# Designing a nanobody against a Salmonella DUF2635 protein

A tyrosine sits on a short helix of the DUF2635 domain-containing protein from Salmonella enterica, with arginines about one turn along and a long loop nearby. This surface is the target for a 122-residue nanobody. All structures and binding outcomes here are computational predictions, not experimental measurements.

Target sequence: MKTLFIKPAPGCAVRDPDTLEFLQPGGEEKPFTSYWCRRLDDGDVVEFDPNATTAPAKPPKNAVVTAADVEKDA

Starting nanobody: QVQLQESGGGLVQAGGSLRLSCAASGTTLIIDLMGWYRQAPGKEREFVATIEYDGSTRYADSVKGRFTISRDNAKNTVYLQMNSLKPEDTAVYYCAVLILRRGPYRYLDAYWGQGTQVTVSS

Numbering runs sequentially along each chain, with no antibody scheme applied. The tyrosine is the target's Y35, and the arginines are R38 and R39. Each round mutates the best design so far and is compared with it.

## The helix face and the CDR3 backbone

What does D32→R + L108→V, in CDR1 and CDR3, do to the starting nanobody? The calculation strongly disfavors it. Originally, D32 forms a salt bridge with the target's R39, while L108 rests on V14 and makes backbone hydrogen bonds to A13 and R15. The variant has no reliable pose. Charge repulsion at position 32 is plausible, but neither mutation can be blamed individually.

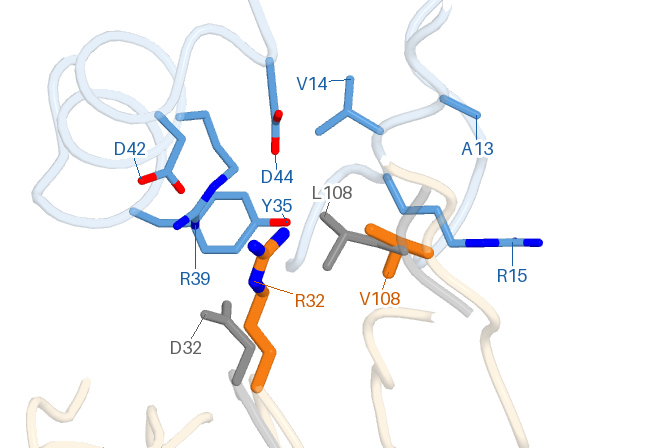
D32→R + L108→V near target A13, R15 and R39, with old side chains in gray, new ones in orange and target residues in blue. Each close-up shows one of several predicted models, with close polar atoms joined by dashes; the text goes by what most predictions agree on, which may be fewer bonds.

How does Y105→T fare in CDR3? The calculation sees little difference, and Y105 stays. Both side chains lie against the target's G11, which suggests that this contact does not need an aromatic ring.

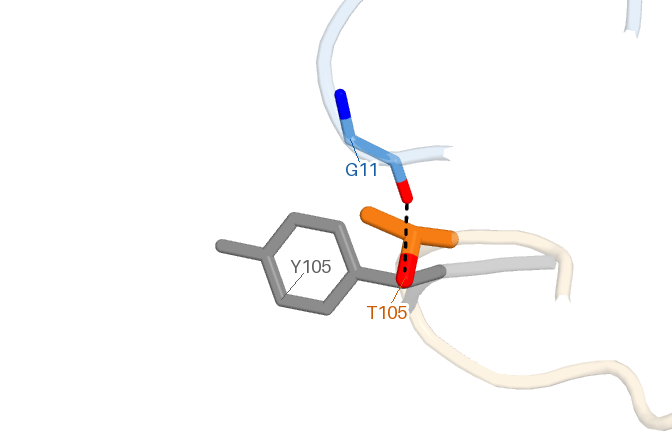
Y105→T beside target G11.

What about E52→F in CDR2? It is disfavored. The glutamate hydrogen-bonds to the target's S34 and the backbone of Y35, and forms a salt bridge with R38. Phenylalanine rests against the same residues but offers none of that polar chemistry. The binder's L33 and L108 gain contacts with P17 and Y35, respectively, apparently too little to compensate.

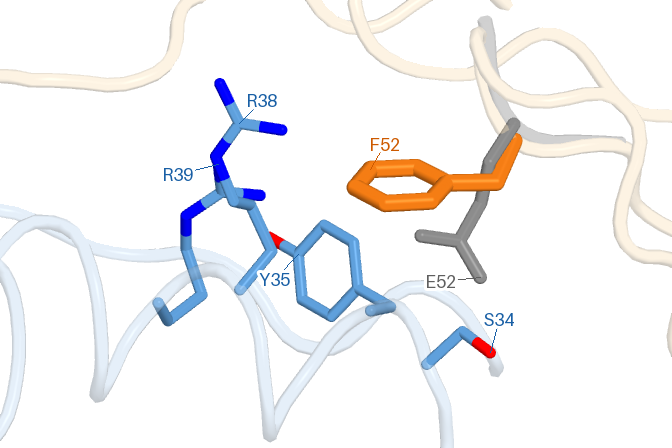
E52→F near target S34, Y35 and R38, with the old binder overlaid on the new pose.

What happens with L108→A in CDR3? The calculation favors it, making this the best design so far. Alanine keeps the backbone hydrogen bonds to the target's A13 and R15, and its packing moves from V14 to R15. The pose shifts: the binder's L33 reaches P17, and its R102 pairs with D42 while approaching the like-charged R39. The bridge from D32 to R39 disappears. A smaller side chain may let the loop settle more comfortably.

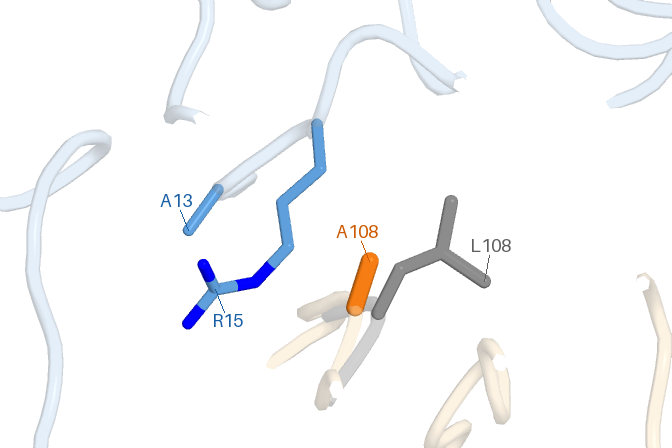
L108→A near target A13 and R15, with the old binder overlaid on the new pose.

## The center of the interface and its rim

Does Y111→Q, at the end of CDR3, make a difference? The prediction is essentially level, so Y111 remains. Neither residue touches the target consistently. Elsewhere, the binder's Y107 gains a contact with V70 and its L98 loses one with R15.

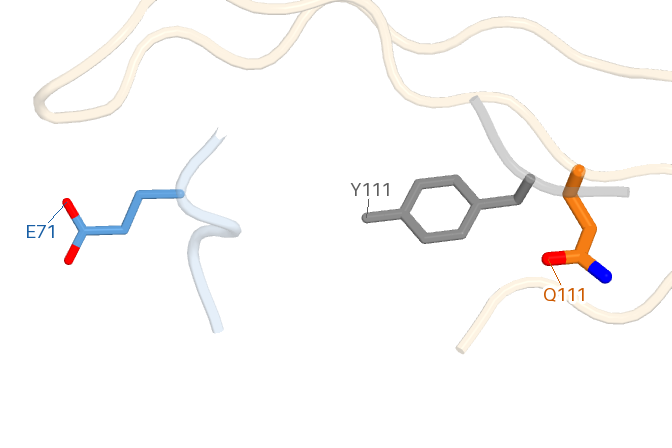
Y111→Q, shown with target E71.

How does the calculation treat T50→S + L98→F, in CDR2 and CDR3? The pair is heavily disfavored. Beforehand, T50 only grazes the target's P17, while L98 nestles among R15, L20 and Y35. Afterward, the nanobody cannot be placed with confidence. A rigid ring might crowd that space, though the serine's effect cannot be separated out.

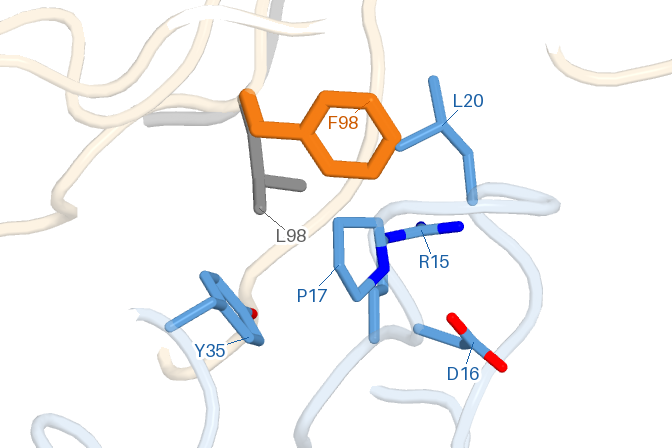
L98→F near target R15, P17, L20 and Y35, with the variant overlaid on the earlier pose.

And E52→V + Y111→E, also in CDR2 and CDR3? This is disfavored by a wide margin. Valine only brushes the target's S34, Y35 and R38, without the glutamate's hydrogen bonds or salt bridge. Position 111 still makes no lasting contact. The binder's D32 regains R39, while A110 loses L20. Given the phenylalanine result, losing E52 is the likelier cause, but the added charge at 111 could contribute.

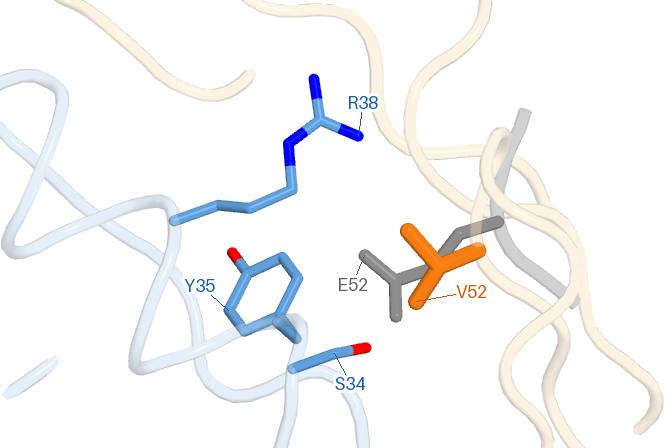
E52→V near target S34, Y35 and R38.

## Along the target's loop

What comes of R106→N in CDR3? The calculation rates it about the same, and arginine stays. R106 forms a salt bridge with the target's D44 and hydrogen bonds to the backbones of G11, A13 and D42. Asparagine keeps the A13 bond and the packing on C12, and hydrogen-bonds to D44. A neutral polar group seems sufficient here.

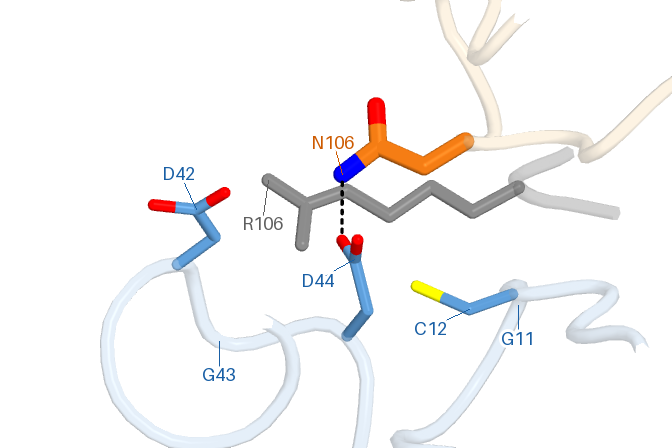
R106→N near target G11, C12, D42 and D44.

Next door, what does Y107→V do? It is neither favored nor disfavored, and is not kept. Valine lies against the target's A13 as tyrosine does, so a small hydrophobic group appears adequate. The pose shifts, and the binder's R102 loses a salt bridge with D44.

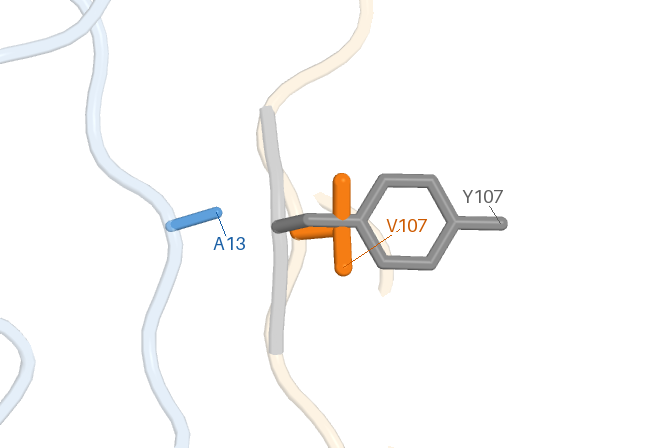
Y107→V beside target A13, with the old binder overlaid on the new pose.

How about Y105→I? Predicted binding hardly moves, and tyrosine is retained. In this pose, both residues only skim the target's G11. Like threonine earlier, isoleucine suggests that this position is permissive.

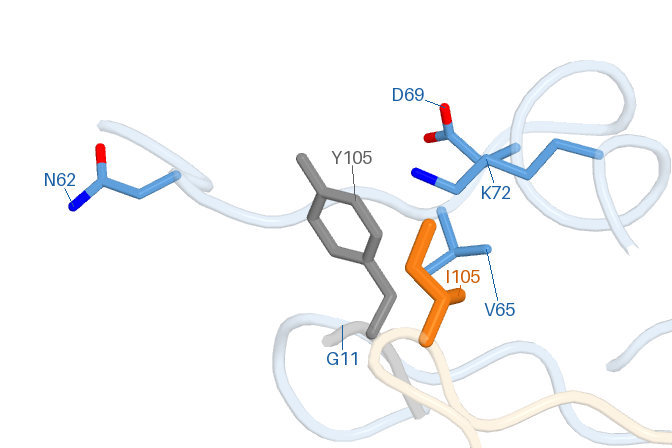
Y105→I, shown with target G11, N62 and V65.

## Between the helix and the loop

What does L33→T bring to CDR1? The calculation is indifferent, so L33 stays. Leucine packs against the target's P17 and Y35, whereas threonine makes only glancing contact with them and R38. Meanwhile, R38 swaps its salt bridge from the binder's D54 to D32, which may offset the looser packing.

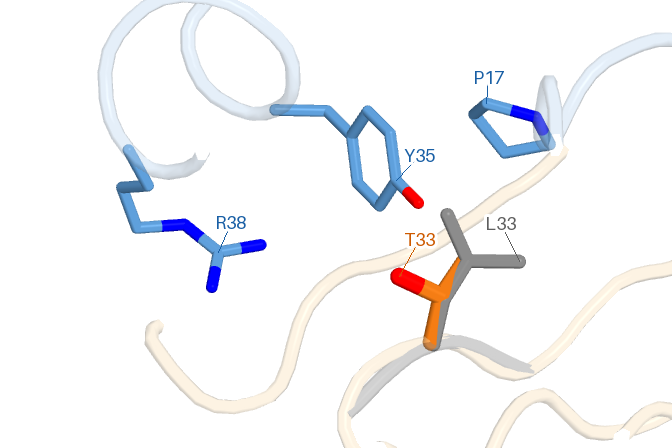
L33→T near target P17, Y35 and R38, with the old binder overlaid on the new pose.

What follows from L100→I in CDR3? It is favored, and joins A108 in the best design so far. Leucine hardly reaches the target's R39, but isoleucine packs against it. Arginine has a hydrocarbon stem, which the differently branched isomer may fit better. The binder's R106 also gains packing on D44. The improvement comes even though L98 loses contact with R15, and R102 loses its bridges to D42 and D44.

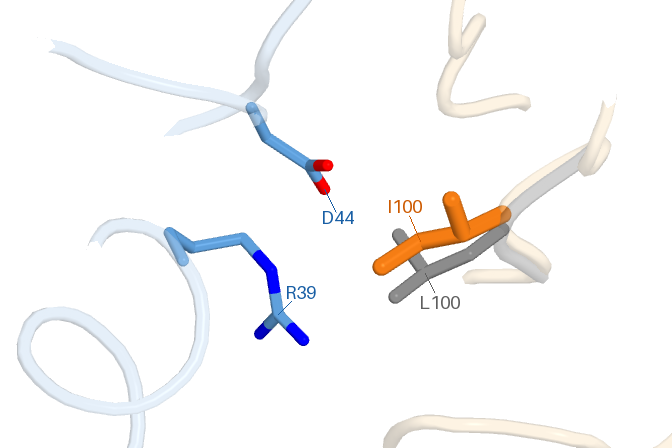
L100→I near target R39 and D44.

Where does R106→L leave the design? The calculation disfavors it. Leucine keeps the backbone bond to the target's A13 and packs against C12, V14 and D44, but gives up the salt bridge to D44 and the hydrogen bond to D42. Elsewhere, the binder's R102 recovers its bridges and E52 loses packing on S34. Since asparagine is tolerated, the missing ingredient is probably polarity rather than charge.

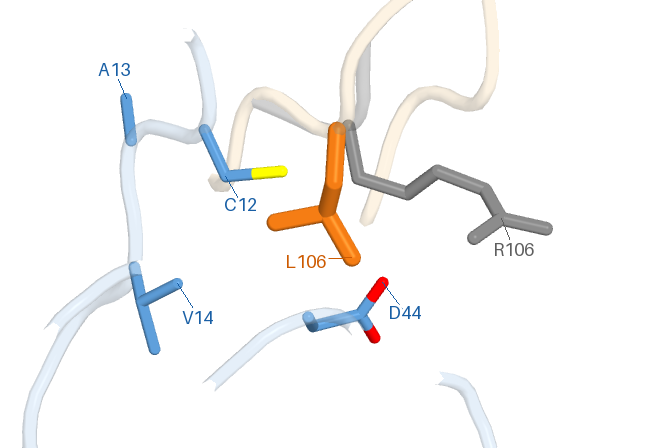
R106→L near target C12, A13, V14 and D44, with the old binder overlaid on the new pose.

How does I100→T compare? It is sharply disfavored. Threonine branches like isoleucine but is shorter and more polar, and it makes no sustained contact with the target. Losing the packing on R39 is the likely cost. The binder's L98 regains R15 and R102 moves away from R39, but neither change rescues it.

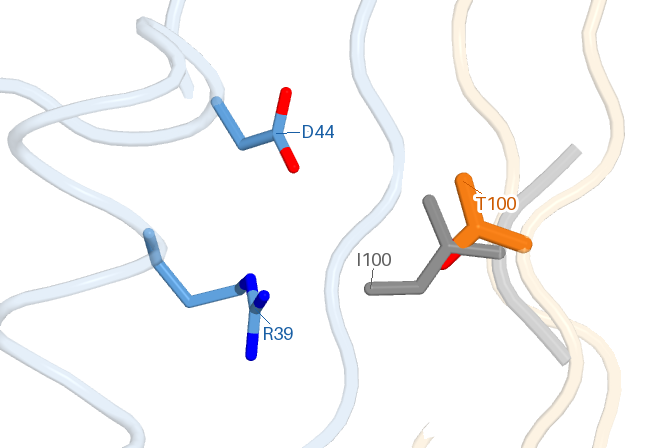
I100→T near target R39 and D44.

What does L98→I + R106→N do within CDR3? The calculation favors the pair, and both are carried forward. By this stage L98 packs only on the target's L20, whereas isoleucine also reaches P17 and Y35. Asparagine again replaces the D44 salt bridge with a hydrogen bond and keeps the backbone bond to A13. The binder's A96 and Y105 gain contacts with L20 and P10, respectively. R106→N is neutral in an earlier design, which hints that I98 helps, but this round does not isolate it.

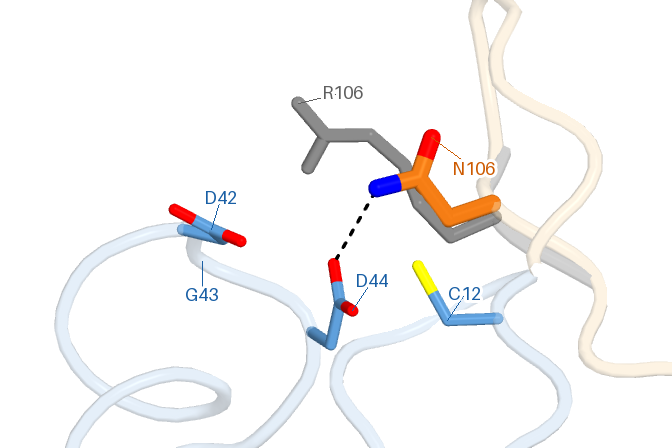
R106→N near target C12, D42 and D44.

What is the effect of I100→R? It is disfavored. Arginine still packs on the target's R39, and adds salt bridges to D42 and D44, but it places its own positive charge beside R39. The binder's I98 also loses P17. Repulsion and the cost of shedding water may outweigh the new bridges.

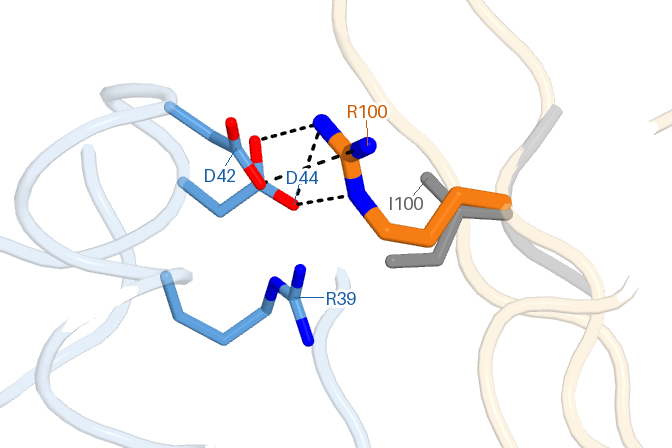
I100→R near target R39, D42 and D44.

And the opposite charge, I100→E? The calculation disfavors it strongly. Glutamate trades the packing on the target's R39 for a salt bridge, but sits close to the negative D44. The binder's R102 regains its bridges to D42 and D44 to no avail. Either charge at position 100 finds both a partner and a like-charged neighbor, which may be why a hydrophobic side chain does better.

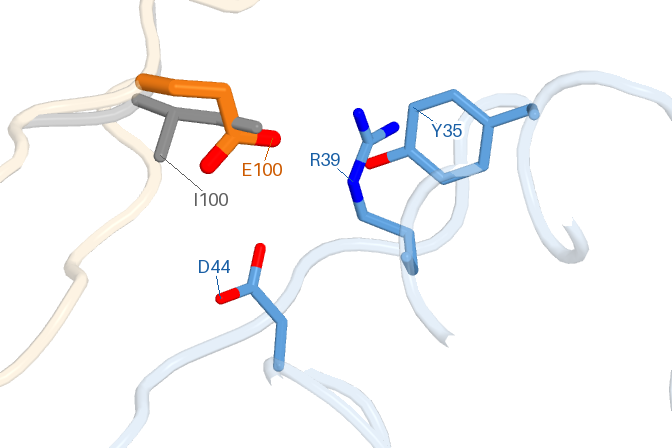
I100→E near target Y35, R39 and D44.

## The assembled interface

The best design overall carries L98→I + L100→I + R106→N + L108→A, all in CDR3. It is strongly favored over the starting nanobody, and its interface is predicted with confidence.

Final nanobody: QVQLQESGGGLVQAGGSLRLSCAASGTTLIIDLMGWYRQAPGKEREFVATIEYDGSTRYADSVKGRFTISRDNAKNTVYLQMNSLKPEDTAVYYCAVIIIRRGPYNYADAYWGQGTQVTVSS

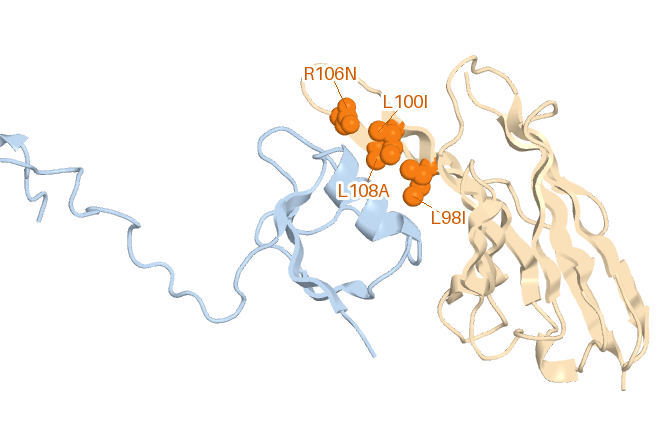
The final complex, with the target in pale blue, the binder in pale orange and the mutated side chains as orange spheres.

So what does this target want? At the helix, the predictions favor glutamate at binder position 52, bonding to S34, Y35 and R38, with D54 also pairing with R38. Against P17, L20 and Y35, the best design uses a compact aliphatic residue, I98. The framework's Y37, F47 and W112, along with R58 in CDR2, cover the target's P17, D18 and L20, though none is varied here.

Along the target's loop, the predictions favor backbone hydrogen bonds from binder positions 106 and 108, with a small alanine at 108 and a polar partner for D44 at 106. Position 100 does best as isoleucine, packed against R39. Positions 33, 105, 107 and 111 tolerate the single substitutions tried.

The calculations argue against hydrophobic replacements at 52 or 106, and against threonine or either charge at 100. Arginine at 32, valine at 108, serine at 50 and phenylalanine at 98 call for caution, though each is disfavored only as part of a pair. On this surface, close packing and well-placed hydrogen bonds appear to do more for predicted binding than extra salt bridges.